# Reading a minibinder's interface with a DjlA domain protein

A phenylalanine sits on a helix of our target, with leucines nearby and several arginines around them. What should a binder offer a surface that is part oily and part charged? The target is a co-chaperone DjlA N-terminal domain-containing protein from Alphaproteobacteria, and its partner is a helical minibinder of 83 residues.

Target sequence: MIAFLKSLLSDESDKAAVSLPNEERVATAALLVEAALSDNDFQDVERDAITAVLVRHYGISDADAREVVHQAEIAHAESEQLFYFTRTIKDSFPFESRVQMIEMLWEIAYADGKLSKFEANLVRRIAGLIYVSDRDRGDARKRVMARLGIKED

Starting binder sequence: SPPMTLNELGEFLFDIREESAEKEGLSEEAIADFVHEAVELIMEKIPDPSKYDELAKRIAEKVDEIDYSSEEAVLEVIEEFAQ

Predicted complex (target, then binder):
């Protein structure tokens, strides 16, 4: 399972170990791509939104974030299913990374200033699949809403 | 409308298992583990996506028949469907 992510990030021929920060970034971007595709066609607007989220959360350059997004699009197209990524993330990444991934998913879901039931249900399922509790998912949502200036009821 | 994808089938499995979790006191981790195992089994034994709508119907029928979705019952339906 983790070997697939390693093959995306390494040179060919030998299965060289890849850096966990880059592997984590590609896995996160793959989830964000999945969220964006579920809601709309994947266009430059969605790609730019994912890039900006990666820059903000990982502190990497725009160029590096765009490369991570590119790698995630390839990985998503090759796997064609969400559950490969959620299993890999659940098995491979620490709790704080998994909660940060959910926070980024909320940012993408709120990108147009509103949240659909479809997007909320998708984030709920992904959080469950990567061992992020309902409470931690809700706390992440509140942090994103506060940062984006989105009013609660 | 397009045929059901593996992602949609897995989301269906998550939802039906989550519904039963309140009755059985299952943890969120148990739901996740079940879905990952079930999707892997489907990929191994039922690789043809055109069959997923019928598989989902069979699973829903079994869940209605026994009034809850146990892991064993759902996995058994998948295996029987695959022959």
């Amino acid at each position: 399972m983790i070997a697939f992510l390693k093959s995306l990030l390494s040179d060919e021929s030998d299965k060289a170990a890849v850096s966990l920060p880059n592997e984590e970034r590609v896995a996160t971007a793959a989830l964000l791509v999945e969220a964006a595709l579920s809601d709309n066609d994947f266009q430059d607007v969605e790609r730019d939104a994912i890039t900006a989220v990666l820059v903000r959360h990982y502190g990497i350059s725009d160029a590096d974030a765009r490369e991570v997004v590119h790698q995630a699009e390839i990985a998503h197209a090759e796997s064609e299913q969400l559950f490969y990524f959620t299993r890999t993330i659940k098995d491979s990444f620490p709790f704080e990374s998994r909660v940060q991934m959910i926070e980024m998913l909320w940012e993408i879901a709120y990108a147009d200033g509103k949240l659909s039931k479809f997007e909320a249900n998708l984030v709920r399922r992904i959080a469950g699949l990567i061992y992020v509790s309902d409470r931690d998912r809700g706390d992440a949502r509140k942090r994103v809403m506060a940062r984006l200036g989105i009013k609660e009821d | 409308s397009p045929p059901m994808t593996l992602n949609e089938l897995g989301e269906f499995l998550f939802d039906i298992r989550e519904e039963s979790a309140e009755k059985e006191g299952l943890s969120e981790e148990a739901i996740a583990d079940f879905v990952h195992e079930a999707v892997e089994l489907i990929m191994e034994k039922i690789p043809d996506p055109s069959k997923y709508d019928e598989l989902a119907k069979r699973i829903a029928e079994k869940v209605d028949e026994i009034d809850y979705s146990s892991e064993e019952a759902v996995l058994e339906v998948i295996e029987e469907f695959a022959q």

Every structure and every effect on binding described here comes from computation, and none has been measured. Each step makes one or more substitutions in the incumbent, the best binder so far, and is judged against it.

## Helix 1 and the scaffold

What happens when G10Y puts a tyrosine into the binder's helix 1? The variant is predicted to bind far worse, and the starting design remains the incumbent. G10 only grazes the target's F83, and with tyrosine there the model cannot place the binder reliably. Glycine has no side chain, so it may be what lets this helix lie close to the target.

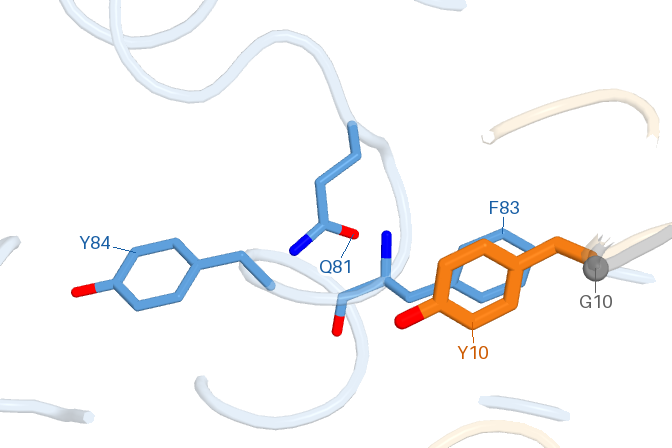
G10Y, laid onto the earlier design's pose near target Q81, F83 and Y84, with the old side chain gray, the new one orange and target residues blue. Only one of the repeated predictions is pictured each time, with dashes for its possible hydrogen bonds; the text goes by what most predictions agree on, which may be fewer bonds.

How does F14Y, one turn further along, fare? The modelled interface improves, and this variant becomes the incumbent. Both rings rest against target R125, G128 and L129, while elsewhere binder M43 picks up a contact with target Y84. A hydroxyl may suit the partly polar surroundings of an arginine, but no new hydrogen bond appears to confirm that.

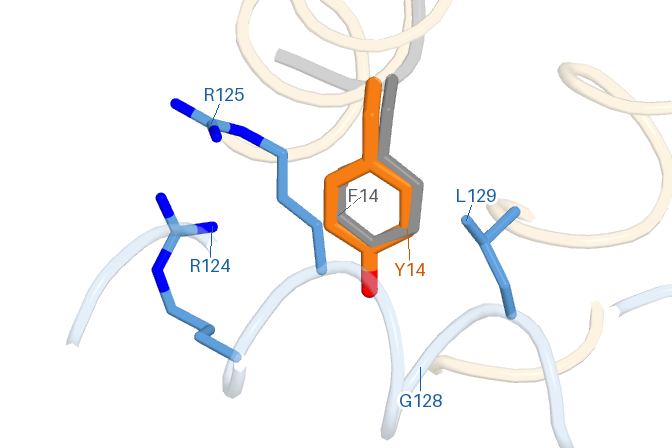
F14Y beside target R124, R125, G128 and L129.

What about V77F, over in helix 4? It is predicted to be helpful and is carried forward with Y14. Neither valine nor phenylalanine keeps in touch with the target here, so the contacts do not explain the gain. Better packing within the binder is one possibility.

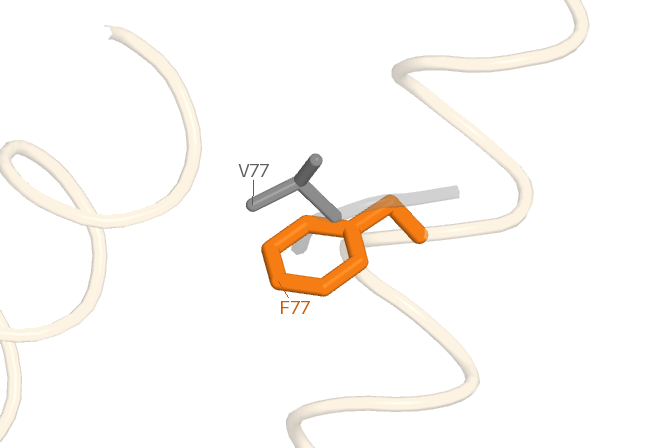
V77F, with no target residue near enough to be drawn.

## The beginning of helix 2

What does E28R/A32L do to helix 2? The pair is predicted to be very damaging and is dropped. In the incumbent, E28 lies against target S133 and D134 and hydrogen-bonds to the backbone of D134, despite their like charges. A32 nestles against target L129 and Y131. Arginine might seem a natural partner for aspartate, yet the variant has no dependable bound arrangement, and this step cannot tell us which substitution is responsible.

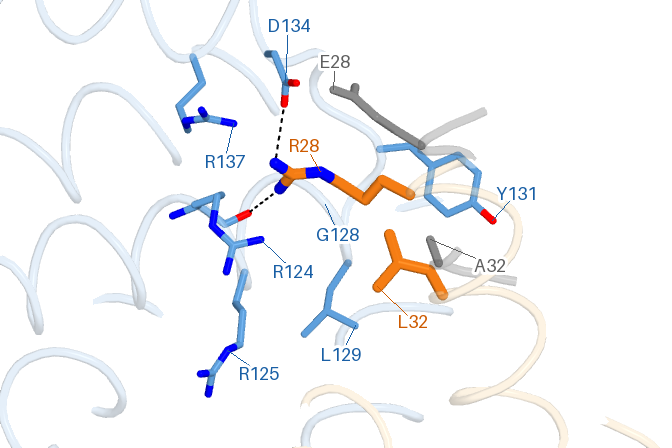
E28R/A32L among target residues including L129, Y131, D134 and R137.

And if position 32 changes alone, as A32W? The design is far less likely to bind, by the model. Where alanine fits against target L129 and Y131, tryptophan leaves the binder's placement uncertain. A space that suits a methyl group probably cannot hold an indole, and A32 stays.

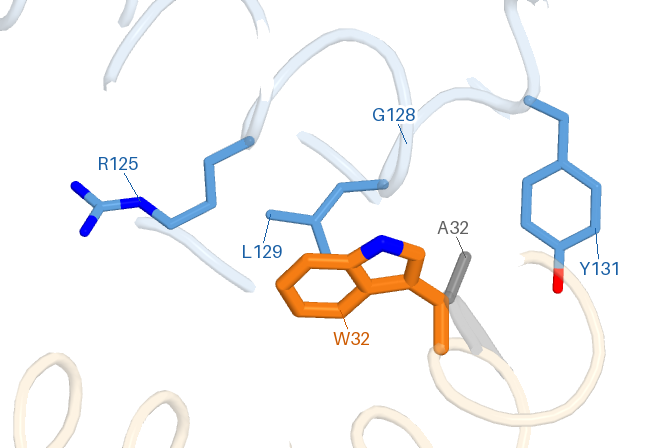
A32W with target R125, G128, L129 and Y131.

## The face of helix 1

How does the ring at position 14 respond to enlargement by Y14W? This variant is predicted to bind worse, so tyrosine is retained. Tryptophan still covers target R125 and L129 and also touches G128. However, binder D15 loses its salt bridge to target R124, and binder N7 and E28 come away from target Q81 and S133, respectively. The larger ring may shift the binder enough to disturb contacts some way off.

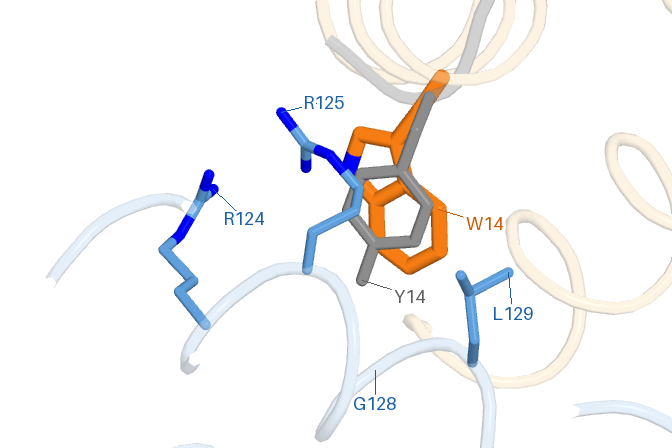
Y14W against target R124, R125, G128 and L129.

What follows from N7F, near the start of the same helix? The modelled interface deteriorates. N7 touches target Q81 and L82 and hydrogen-bonds to the L82 backbone. Phenylalanine leans on target E34, L82 and F83 but cannot make that bond, and binder H36 also loses its hydrogen bonds to target T86 and R87. Hydrophobic bulk seems a poor exchange for a polar anchor, and the incumbent keeps N7.

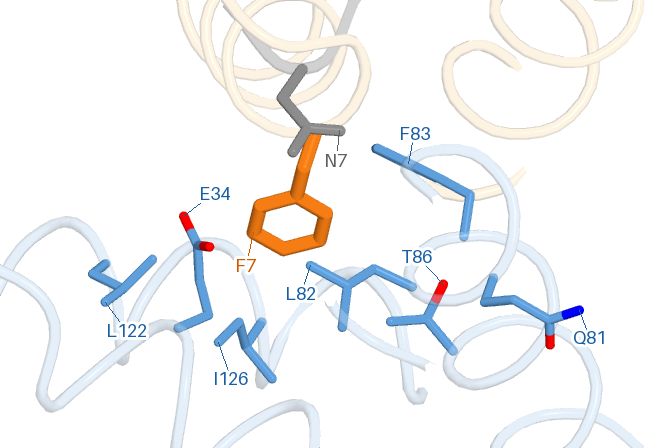
N7F amid target residues including E34, Q81, L82 and F83.

## Polar side chains of both helices

What is the effect of H36T, in the middle of helix 2? It is predicted to be very harmful and is set aside. Histidine reaches target F83, T86, R87, K90 and L129, with hydrogen bonds to T86 and the backbone of R87. Threonine retains only some packing against R87. Although polar, it appears too short to fill this site or reach the same partners.

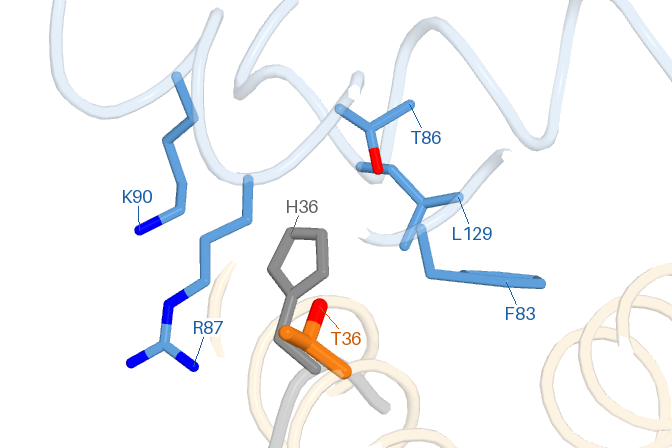
H36T with target F83, T86, R87, K90 and L129.

Where does D33E, which adds a methylene and keeps the charge, leave the design? It is predicted to bind far worse, and D33 stays. Aspartate both hydrogen-bonds to target Y131 and lies against it, whereas glutamate keeps only the bond. The shorter side chain may allow a snugger fit, though so modest a change in contacts hardly accounts for so large a loss.

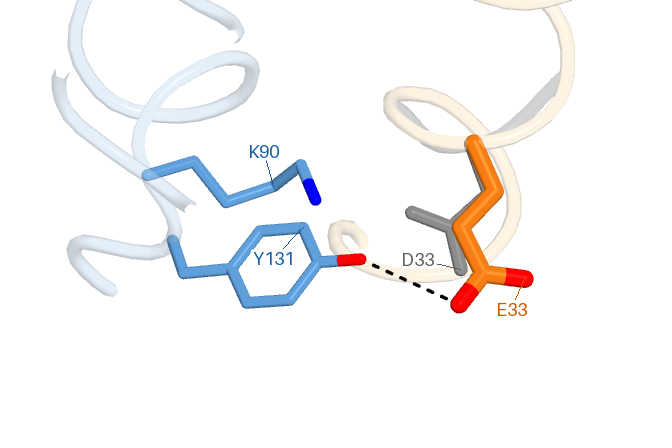
D33E next to target K90 and Y131.

What comes of reversing a charge on helix 1 with D15K? The substitution is predicted to be damaging and is not kept. D15 forms salt bridges with target R124 and R125, while lysine finds no lasting partner. Binder E28 also slips off target S133. The likely cause is that a positive charge now faces arginines that previously had an acid to pair with.

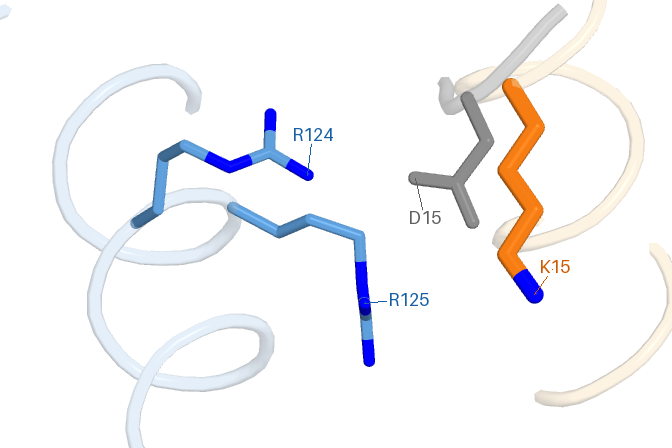
D15K with target R124 and R125.

## The centre and rim of the interface

How do the helix 1 substitutions N7F/Y14L behave together? By the model, the variant is much less likely to bind. The incumbent holds the backbone of target L82 through N7 and covers target R125 and L129 with Y14, but the variant settles into no trustworthy position. N7F alone costs less, which suggests that leucine is an inadequate stand-in for the ring, at least in this combination. Neither change is kept.

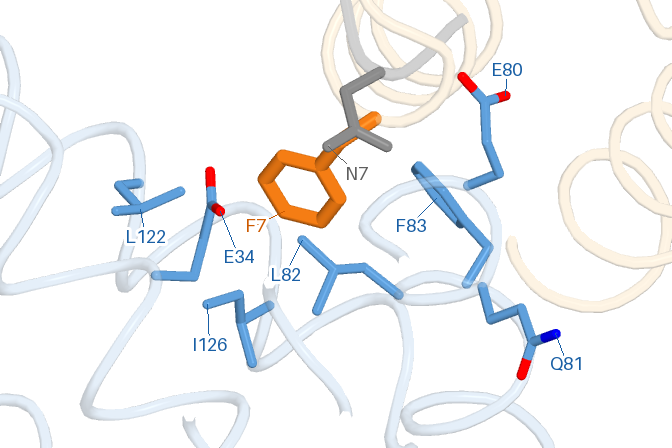
N7F, from N7F/Y14L, near target residues including E34, Q81, L82 and F83.

What if position 36 takes a long, flexible side chain, as in H36M? The modelled interface deteriorates sharply, and H36 remains. No reliable complex emerges to replace the one in which histidine sits among target F83, T86, R87, K90 and L129. Methionine offers reach and threonine offers polarity, so the two results suggest that this site wants both, perhaps in the shape of a flat ring.

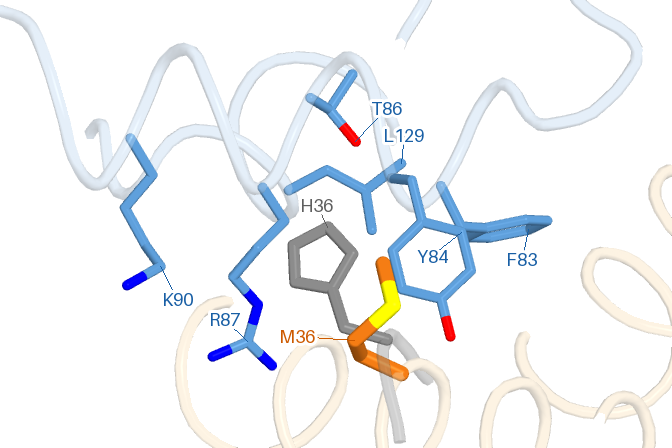
H36M with target F83, Y84, T86, R87, K90 and L129.

How does G10E/Y14F, an acid plus the original ring, compare with the incumbent? It is predicted to bind much worse and is discarded. E10 presses on target F83 and forms a salt bridge with R125, while F14 sits much as tyrosine does. Meanwhile binder E11 and D15 lose their bridges to R125, and binder V35 leaves F83. The new bridge thus seems to displace existing ones, although undoing F14Y probably contributes to the loss too.

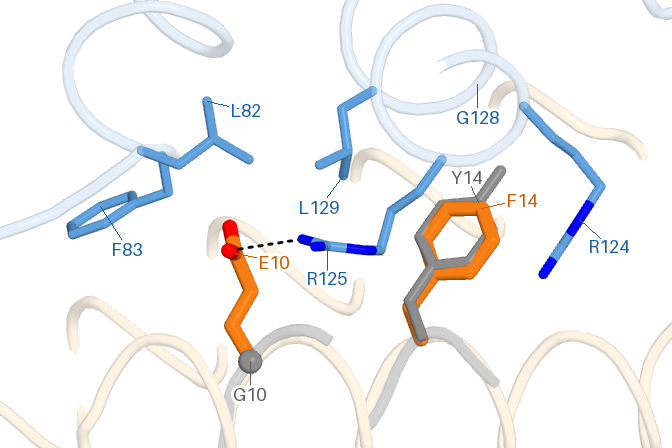
G10E/Y14F beside target L82, F83, R124, R125, G128 and L129.

What should we expect from E11L/M43K, which removes a charge from helix 1 and adds one to helix 2? The pair is predicted to be advantageous, and both join the incumbent. L11 gives up glutamate's salt bridge to target R125 but still lies against that residue, and it now reaches target L82 and F83. K43 only brushes target Q81, on which methionine rested, and binder L6 and N7 also lose their packing there. Covering the hydrophobic patch is a plausible source of the gain, but neither substitution is tested alone.

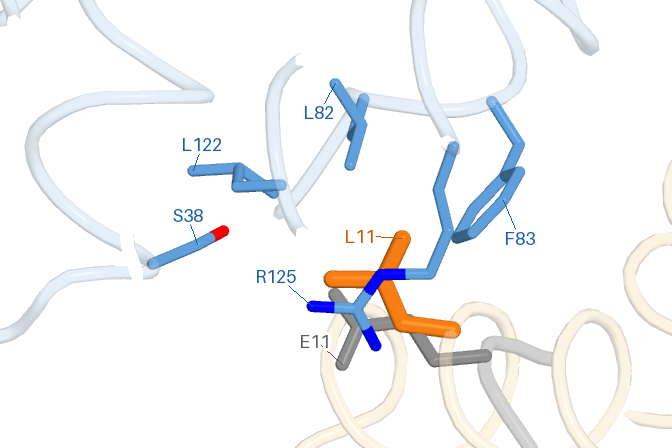
E11L with target S38, L82, F83, L122 and R125.

What does trimming a helix 2 side chain by I31V accomplish? It is predicted to be harmless, with binding about unchanged, so the incumbent keeps I31. Neither side chain has a persistent contact with the target. A salt bridge appears between binder E37 and target R87, without evident benefit.

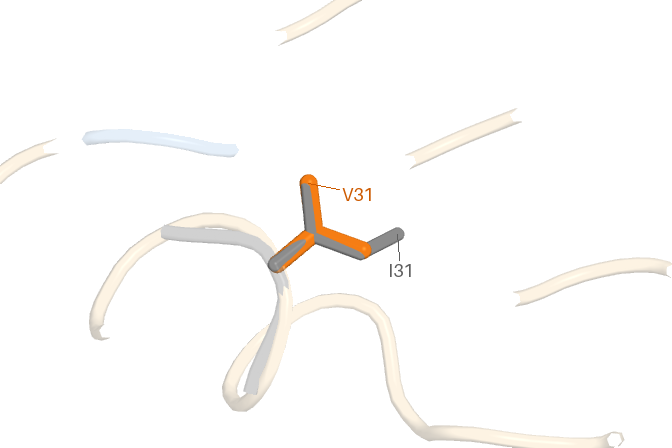
I31V, with no target residue within drawing distance.

How does L6R/A32L, with a change on each helix, turn out? It is predicted to be very harmful, and the incumbent stands. L6 merely skims target E80 and F83, and R6 hydrogen-bonds through its backbone to E80. L32 keeps alanine's contacts with target L129 and Y131 and adds K90. Around Y131, however, binder E29 loses its packing and D33 its hydrogen bond, while E28 moves in. Crowding at position 32 would fit every variant tried there, though L6R may share the blame.

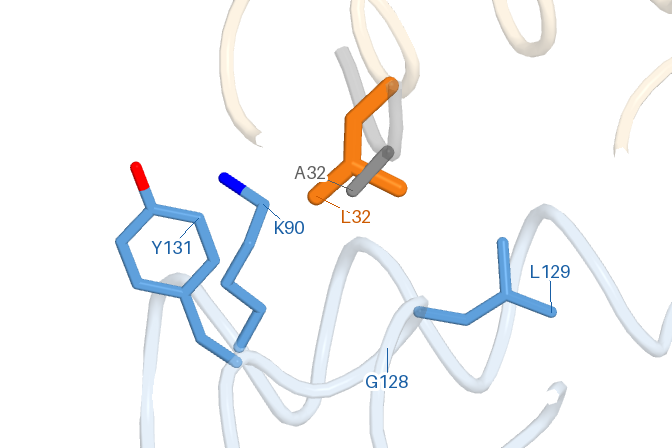
A32L among target K90, G128, L129 and Y131.

## The whole interface

The best design of the series carries E11L/F14Y/M43K/V77F. It is predicted to bind far better than the start, and its interface is modelled with confidence.

Final binder sequence: SPPMTLNELGLFLYDIREESAEKEGLSEEAIADFVHEAVELIKEKIPDPSKYDELAKRIAEKVDEIDYSSEEAVLEFIEEFAQ

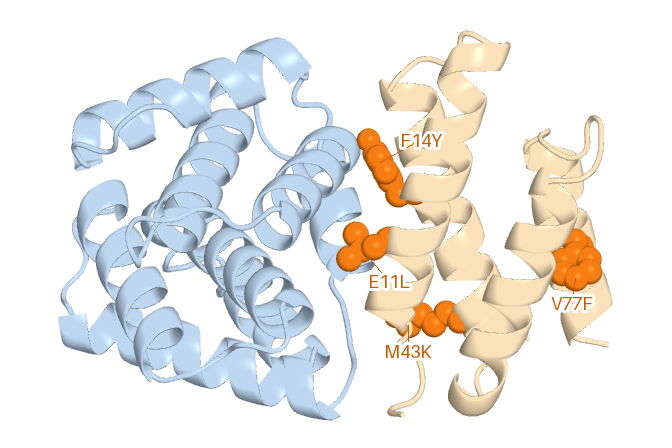
The final complex, with the target pale blue, the binder pale orange and the side chains that differ from the start as orange spheres.

So what does this target want from a binder? On helix 1, the predictions favor asparagine at 7 for hydrogen bonds to target E34 and the L82 backbone, tyrosine at 14 over target R125, G128 and L129, and an acid at 15 facing target R124 and R125. They also favor leucine at 11 against target L82 and F83, at least when paired with lysine at 43.

On helix 2, they favor alanine at 32, aspartate at 33 beside target Y131, and histidine at 36 to combine packing with hydrogen bonds. Binder V35 and V39 cover target F83, though neither is varied, and phenylalanine at 77 is preferred away from the interface.

The predictions argue against bulk at 10 or 32, phenylalanine at 7, tryptophan at 14, a positive charge at 15, a longer acid at 33, and trading the histidine at 36 for threonine or methionine.